# A minibinder against an Asgard flavodoxin-like domain

The target is a flavodoxin-like domain-containing protein from the Asgard group; the sequence shown may be a single domain of it.

Target sequence: MIRCKTKTLVLYYSLSGRTKIVAEAIYAVVEKETEAELSELKDFTGDQLDNYDLVFVGAPCHDSDIAKPIKLLLEKIPENPQFKLACFVTHSCSPPEKGDYFASLFEQWVGKCSKTMEEVTTSKNINYVGYFRCMGAPSPAIENFIHTSIITDEKVFKEYVEDARKHPDELDIKNAQEFALKIIKESLS

The binding site combines helices, strands and loops, and faces a 65-residue, three-helix minibinder.

Starting binder: QLTAKEIKEIVEEEVRDSGSFREILAIYKRILKRVKDEDSPIYKRLERQKEAVQPVLDEYYDDVN

Folding the sequences together gives this model.
Amino acid sequence: MIRCKTKTLVLYYSLSGRTKIVAEAIYAVVEKETEAELSELKDFTGDQLDNYDLVFVGAPCHDSDIAKPIKLLLEKIPENPQFKLACFVTHSCSPPEKGDYFASLFEQWVGKCSKTMEEVTTSKNINYVGYFRCMGAPSPAIENFIHTSIITDEKVFKEYVEDARKHPDELDIKNAQEFALKIIKESLS
Amino acid sequence: QLTAKEIKEIVEEEVRDSGSFREILAIYKRILKRVKDEDSPIYKRLERQKEAVQPVLDEYYDDVN
Repeated sequence: MIRCKTKTLVLYYSLSGRTKIVAEAIYAVVEKETEAELSELKDFTGDQLDNYDLVFVGAPCHDSDIAKPIKLLLEKIPENPQFKLACFVTHSCSPPEKGDYFASLFEQWVGKCSKTMEEVTTSKNINYVGYFRCMGAPSPAIENFIHTSIITDEKVFKEYVEDARKHPDELDIKNAQEFALKIIKESLS
Repeated sequence: QLTAKEIKEIVEEEVRDSGSFREILAIYKRILKRVKDEDSPIYKRLERQKEAVQPVLDEYYDDVN
């Protein structure tokens, strides 16, 4: 007996620390069930993702798409890798469930993230097992852009930013952990 | 002969239809070249909006070098 324990990587890129929060929440779940490693992209020294059975890759959403450092990593994955891949993304849009206006903004500013994952995983024949997203606090540069160009009404902006700064919140963490648990149970069976 | 209101509406529509900060920066630059009175309130507003874009681009793309 005989089977080696599943080897899991949680790999992320994070500028403001919001994606790191989600990565740590996922790691807390996967480390209980697998031989897990948590790594920020800049500290990741191996190009050999195939050393792992399951990889969670995380990025903030930049320019409607997965942040460029992670997108470049994904583009370098060889065809037919041995690992299963899950993705998690943080973004600063209000929830699309709030109405048609918010759903259109979400599609405009976040929507390519999931499309890029579908494109890369299909083109490289990667076993793509899940996608998670949640809101994260905007950076100061993003706050300023939103304030000057998108939400110029001071009261409306204050309501947005005070809410956005709380994210990822306790519910986001719970949802990230439920995502990780679901992926482990479905992927290890 | 576009009024300040018309310029604002055009910019808002084009920015709303964009999906990248690079495109948004280009929109502001192009429209600023068409606004002849650089002392006008609309010119100053557009310039502030353009100036808000560059730090986001710096943040997103300087890390990849």

Target W109, I142 and F145 provide a hydrophobic surface, accompanied by polar target residues such as D63, S64, Q108 and S139. Nothing here is measured experimentally: structures and binding effects alike are computational predictions.

Each mutant is compared with the parent sequence, the best design up to that point. Mutated positions always belong to the binder.

## Helix 3 beside target S139 and A141

Q: In which direction does E to V at position 59 shift predicted affinity?

A: Downward; affinity likely drops. The binder's glutamate lies against target L15 and hydrogen-bonds to target S139. Valine keeps only the L15 contact. Meanwhile, binder Y60 reaches target I142 and binder Y61 leaves target K68. A nonpolar, beta-branched residue may be a poor match for a helical position beside a polar group. The parent sequence stays.

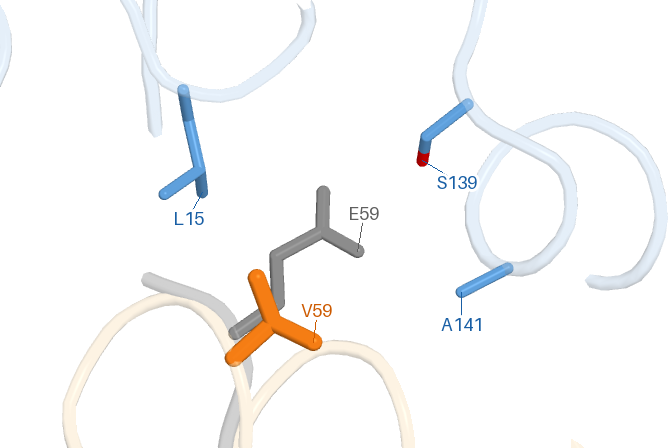
E to V at position 59, with the old side chain gray, the new one orange, and target L15, S139 and A141 blue. In every panel, a dashed line is a polar contact in that particular model; the discussion ignores those that don't recur across predictions.

Q: Is the mutant with V to I at position 56 expected to bind worse than the parent sequence?

A: Yes, it is predicted to bind worse. Valine rests against target A141 and I142. Isoleucine also reaches target F145, but binder E59 loses its hydrogen bond to target S139. The added bulk may crowd an already filled space, so extra contact need not mean better fit. Valine is retained.

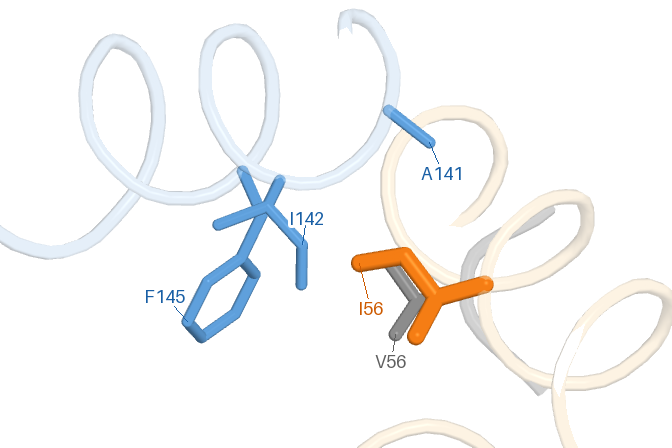
V to I at position 56, with target A141, I142 and F145.

Q: Is binding impaired by E to D at position 59?

A: No, predicted binding is preserved. Aspartate still touches target L15 but loses the bond to target S139, and binder R16 loses a backbone hydrogen bond to target Q108. Since valine and aspartate both give up the S139 bond, valine's penalty more plausibly reflects lost charge or poor helix compatibility. The parent sequence keeps glutamate.

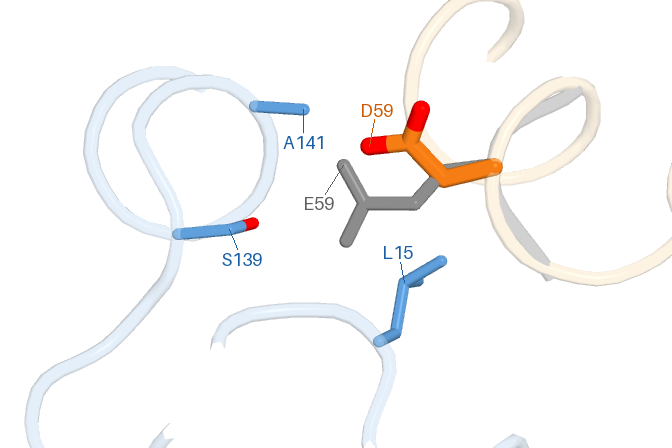
E to D at position 59, with target L15, S139 and A141.

## Helix 1 and the following loop

Q: True or false: V to M at position 15 would boost affinity for the target.

A: True, computed affinity goes up. Either residue makes a backbone hydrogen bond to target Q108. The other changes are losses: binder R16, F21 and Y61 give up, respectively, a backbone bond to target Q108, packing with target D63 and contact with target K68. These contacts do not explain the gain, though methionine generally suits a helix better than valine. This mutant becomes the parent sequence.

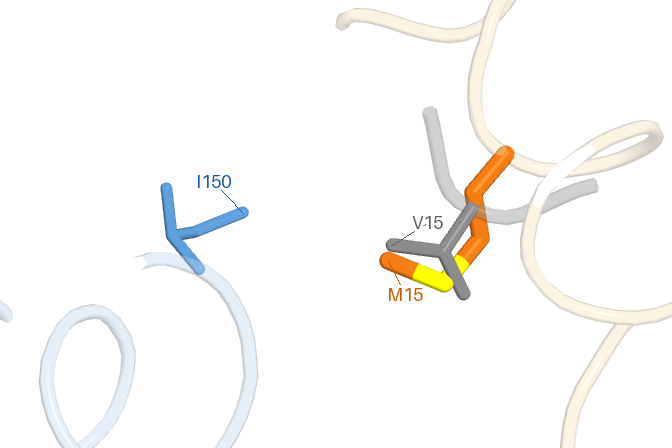
V to M at position 15, with target I150.

Q: Is G to N at position 19 deleterious to binding?

A: No; it is predicted to be advantageous. The loop glycine forms a backbone-to-backbone hydrogen bond with target S64, whereas asparagine nestles against that serine. Binder S20 and Y60 also come into contact with target D63. A small polar side chain may help the loop fit this polar patch. The mutation is carried forward alongside binder M15.

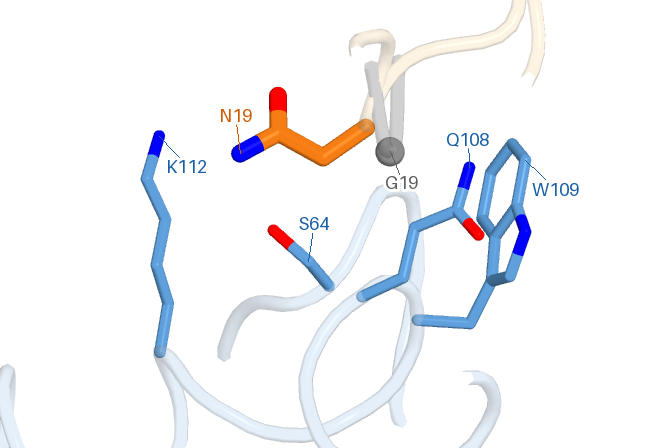
G to N at position 19, with target S64, Q108, W109 and K112.

## Along helix 3

Q: Does K to L at position 50 reduce the binder's affinity?

A: No, it leaves modelled affinity about as it is. Neither residue touches the target consistently, so leucine apparently finds no hydrophobic partner there. Elsewhere, binder N19 gains a backbone hydrogen bond to target S64, binder F21 replaces binder S20 against target D63, and binder Y60 meets target I142, without net benefit. Lysine stays.

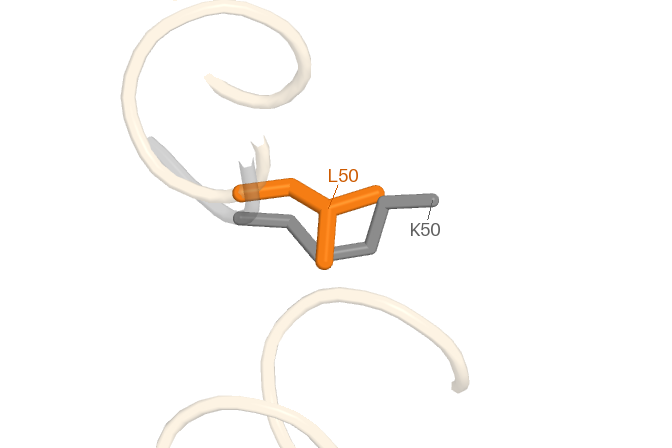
K to L at position 50, with no target residue near enough to draw.

Q: Which way does P to A at position 41 move predicted affinity?

A: Neither way; affinity is likely unchanged. Both residues lack lasting contact with the target. Proline is often tolerated near the start of a helix, which may be why alanine offers no advantage. The mutation is not kept.

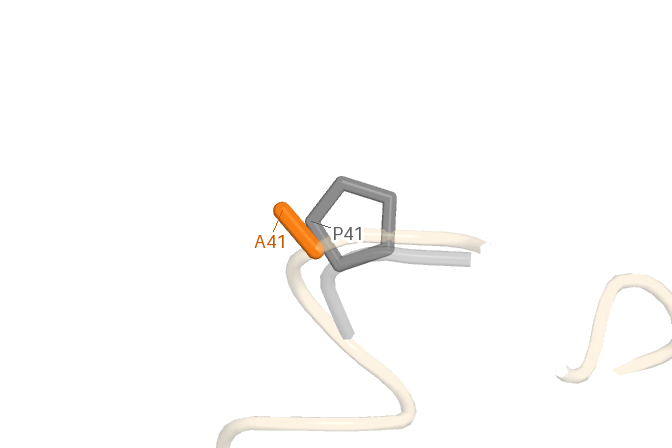
P to A at position 41, with no target residue within drawing range.

Q: Does P to A at position 55 make a worse binder than the parent sequence?

A: No, it is expected to bind about the same. Proline and alanine each only graze target A141. Binder M15 reaches target F145, binder N19 gains a backbone bond to target S64, and binder F21 displaces binder S20 against target D63. Removing a proline can regularize a helix, but no benefit is computed here, and proline remains.

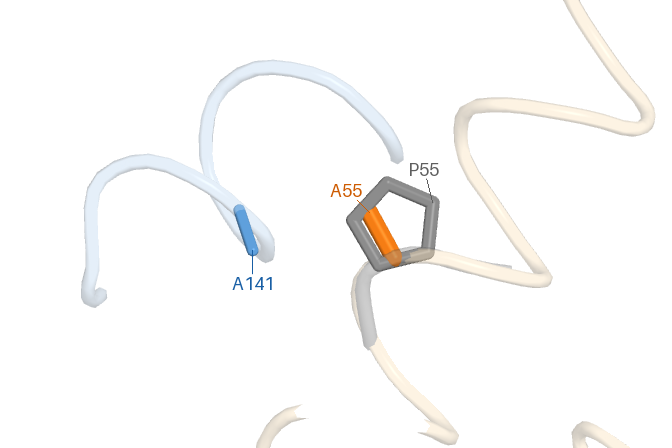
P to A at position 55, with target A141.

## Around target W109 and F145

Q: Does M to F at position 15 impair binding?

A: No, binding is preserved in the prediction. Phenylalanine keeps methionine's backbone bond to target Q108 and adds contacts with target F145 and I150. These hydrophobic neighbors seem to accommodate a ring without preferring it to a flexible chain. Methionine stays.

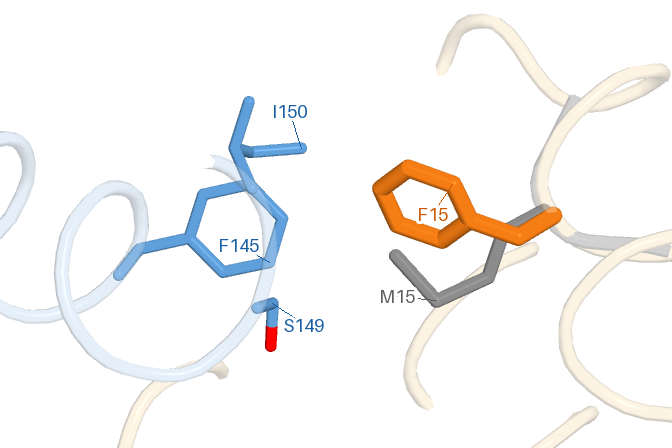
M to F at position 15, with target F145, S149 and I150.

Q: True or false: F to Y at position 21 would raise affinity.

A: False; predicted affinity stays level. In helix 2, phenylalanine makes a backbone hydrogen bond to target D63 and sits among target W109, I142 and F145. Tyrosine does much the same, but exchanges target I142 for packing against target D63. Binder N19 gains its backbone bond to target S64, binder Y60 meets target I142, and binder S20 leaves target D63. The hydroxyl appears tolerated, and the parent sequence is unchanged.

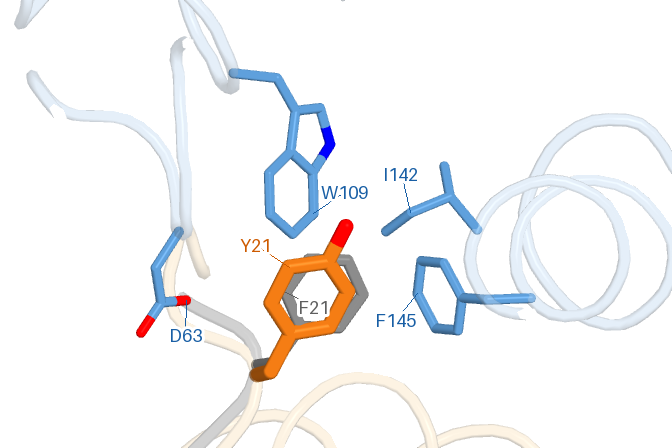
F to Y at position 21, with target D63, W109, I142 and F145.

Q: Is F to L at position 21 deleterious to binding of the target?

A: No; the computed effect is advantageous. Like tyrosine, leucine keeps the backbone bond and the contacts with target W109 and F145, while trading target I142 for D63. Binder N19 again bonds to target S64, and binder S20 again leaves target D63.

Those shared changes cannot alone explain the gain. With leucine, however, binder M15 also touches target S149 and binder V56 reaches target F145, suggesting that the smaller side chain lets the surrounding helices settle closer. This mutant becomes the parent sequence.

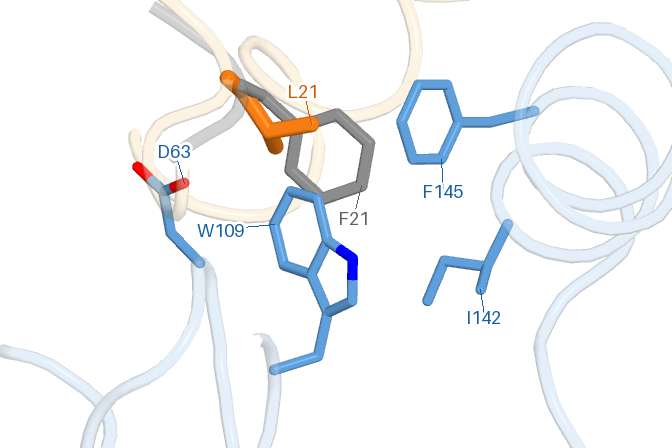
F to L at position 21, with target D63, W109, I142 and F145.

## Along helices 1 and 2

Q: Does L to M at position 32 lower affinity for the target?

A: No, expected affinity is left much as it was. Neither side chain at this helix 2 position holds a target contact, and the swap conserves hydrophobic character. Leucine is retained.

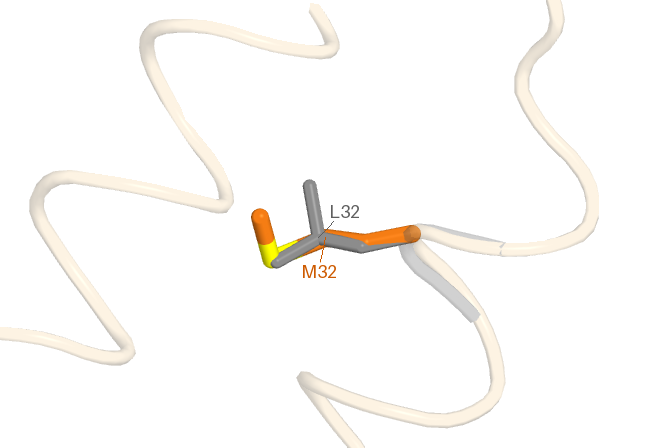
L to M at position 32, with no target residue close enough to show.

Q: In which direction does E to D at position 12 shift computed affinity?

A: Neither; affinity is likely unchanged. This helix 1 position stays acidic and has no persistent target partner before or after, so side-chain length probably matters little. Glutamate stays.

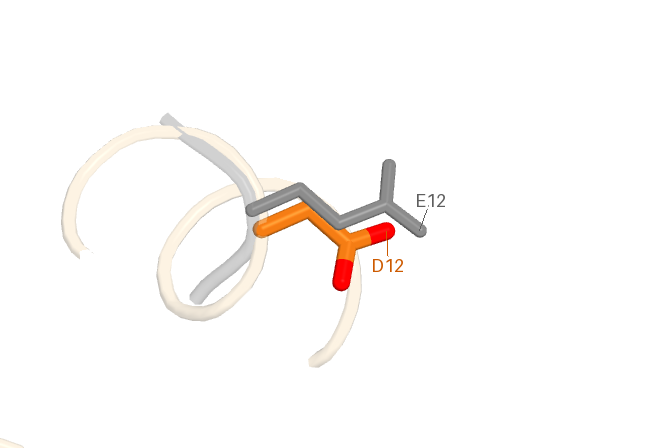
E to D at position 12, with no target residue near enough to appear.

Q: After I to T at position 24, does the mutant bind worse than the parent sequence?

A: No, it is modelled to bind about the same. Isoleucine, in helix 2, leans on target W109 and F145. Threonine keeps only F145, and binder M15 loses touch with target S149. Threonine's similar branching and its methyl group may preserve enough of the fit. Isoleucine remains.

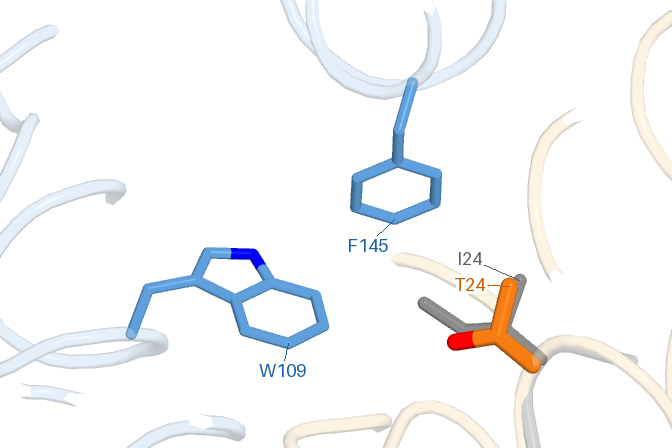
I to T at position 24, with target W109 and F145.

## The chain ends and the periphery

Q: Is binding impaired by V to E at position 64?

A: No, it is predicted to be preserved. Valine, in the binder's C-terminal loop, lies against target K68 and P69. Glutamate replaces that packing with a salt bridge to target K68. Charge pairing carries a cost in shedding water, which may explain the even trade. Valine stays.

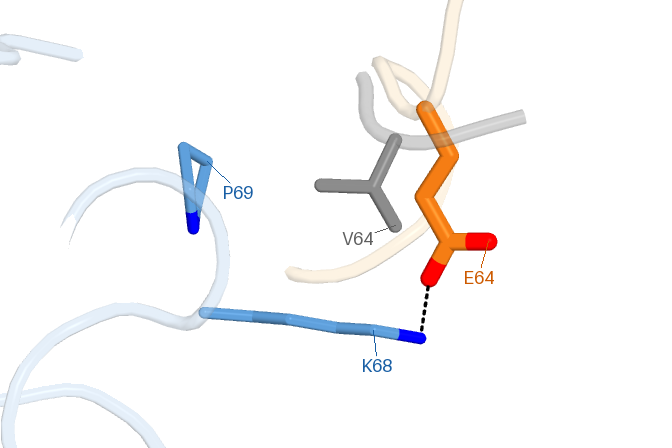
V to E at position 64, with target K68 and P69.

Q: True or false: Q to G at position 1 would boost affinity.

A: False; computed affinity stays level. The binder's N-terminal residue has no regular target contact in either form, so removing its side chain apparently costs the interface nothing. Glutamine is kept.

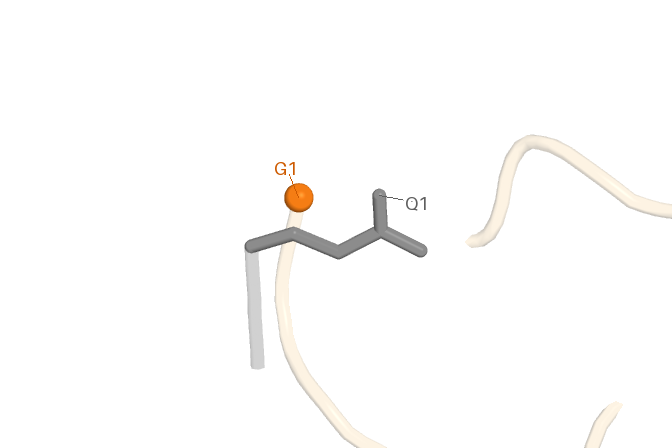
Q to G at position 1, with no target residue within drawing range.

Q: Is L to R at position 25 deleterious to binding?

A: No, it is predicted to be neutral. Although it follows binder I24 in helix 2, this position makes no sustained target contact as leucine or arginine. Consecutive helix residues point in different directions, which probably keeps the new charge clear of the interface. The parent sequence stands.

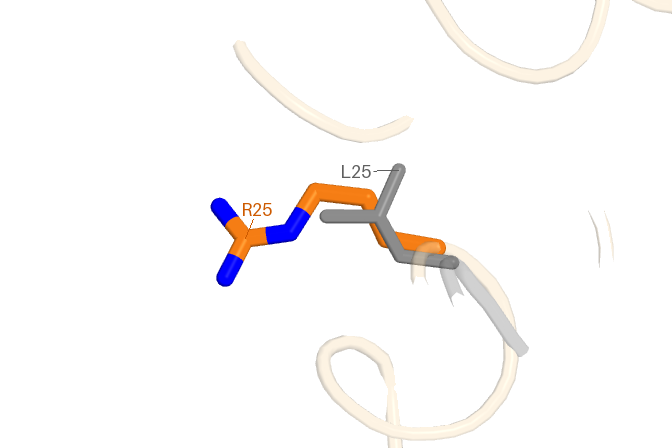
L to R at position 25, with no target residue close enough to draw.

## The whole interface

The best design combines V to M at position 15, G to N at position 19 and F to L at position 21. It is predicted to bind far better than the starting binder, and its interface is modelled with confidence.

Final binder: QLTAKEIKEIVEEEMRDSNSLREILAIYKRILKRVKDEDSPIYKRLERQKEAVQPVLDEYYDDVN

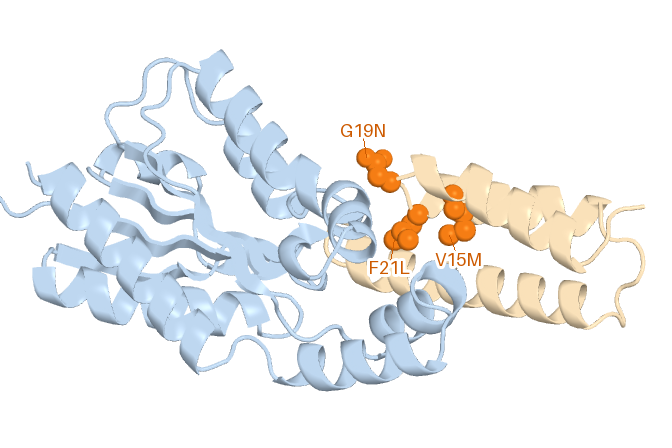
The final complex, with the target pale blue, the binder pale orange, and side chains that differ from the start as orange spheres.

The predictions favor a hydrophobic center in which binder L21, I24, V53 and V56 together cover target W109, A141, I142 and F145. Moderate size suits it: leucine is preferred to phenylalanine or tyrosine at position 21, and valine to isoleucine at 56. Threonine is tolerated at 24.

Around that center, they favor methionine or phenylalanine over valine at binder position 15, and asparagine over glycine at 19. Binder M15, S18, N19 and L21 supply backbone hydrogen bonds to target Q108, S64 and D63. Binder Y28, Q49 and Y61 hydrogen-bond to target S149, T148 and D63, respectively, and binder Y60 touches target H62, D63 and I142, though alternatives at these positions are untested.

Binder position 64 accepts either valine or glutamate beside target K68, and the mutations tried away from the interface bring no predicted gain. Near target L15 and S139, the predictions favor an acidic residue at binder position 59. The choices they discourage most directly are valine there and the extra bulk of isoleucine at position 56.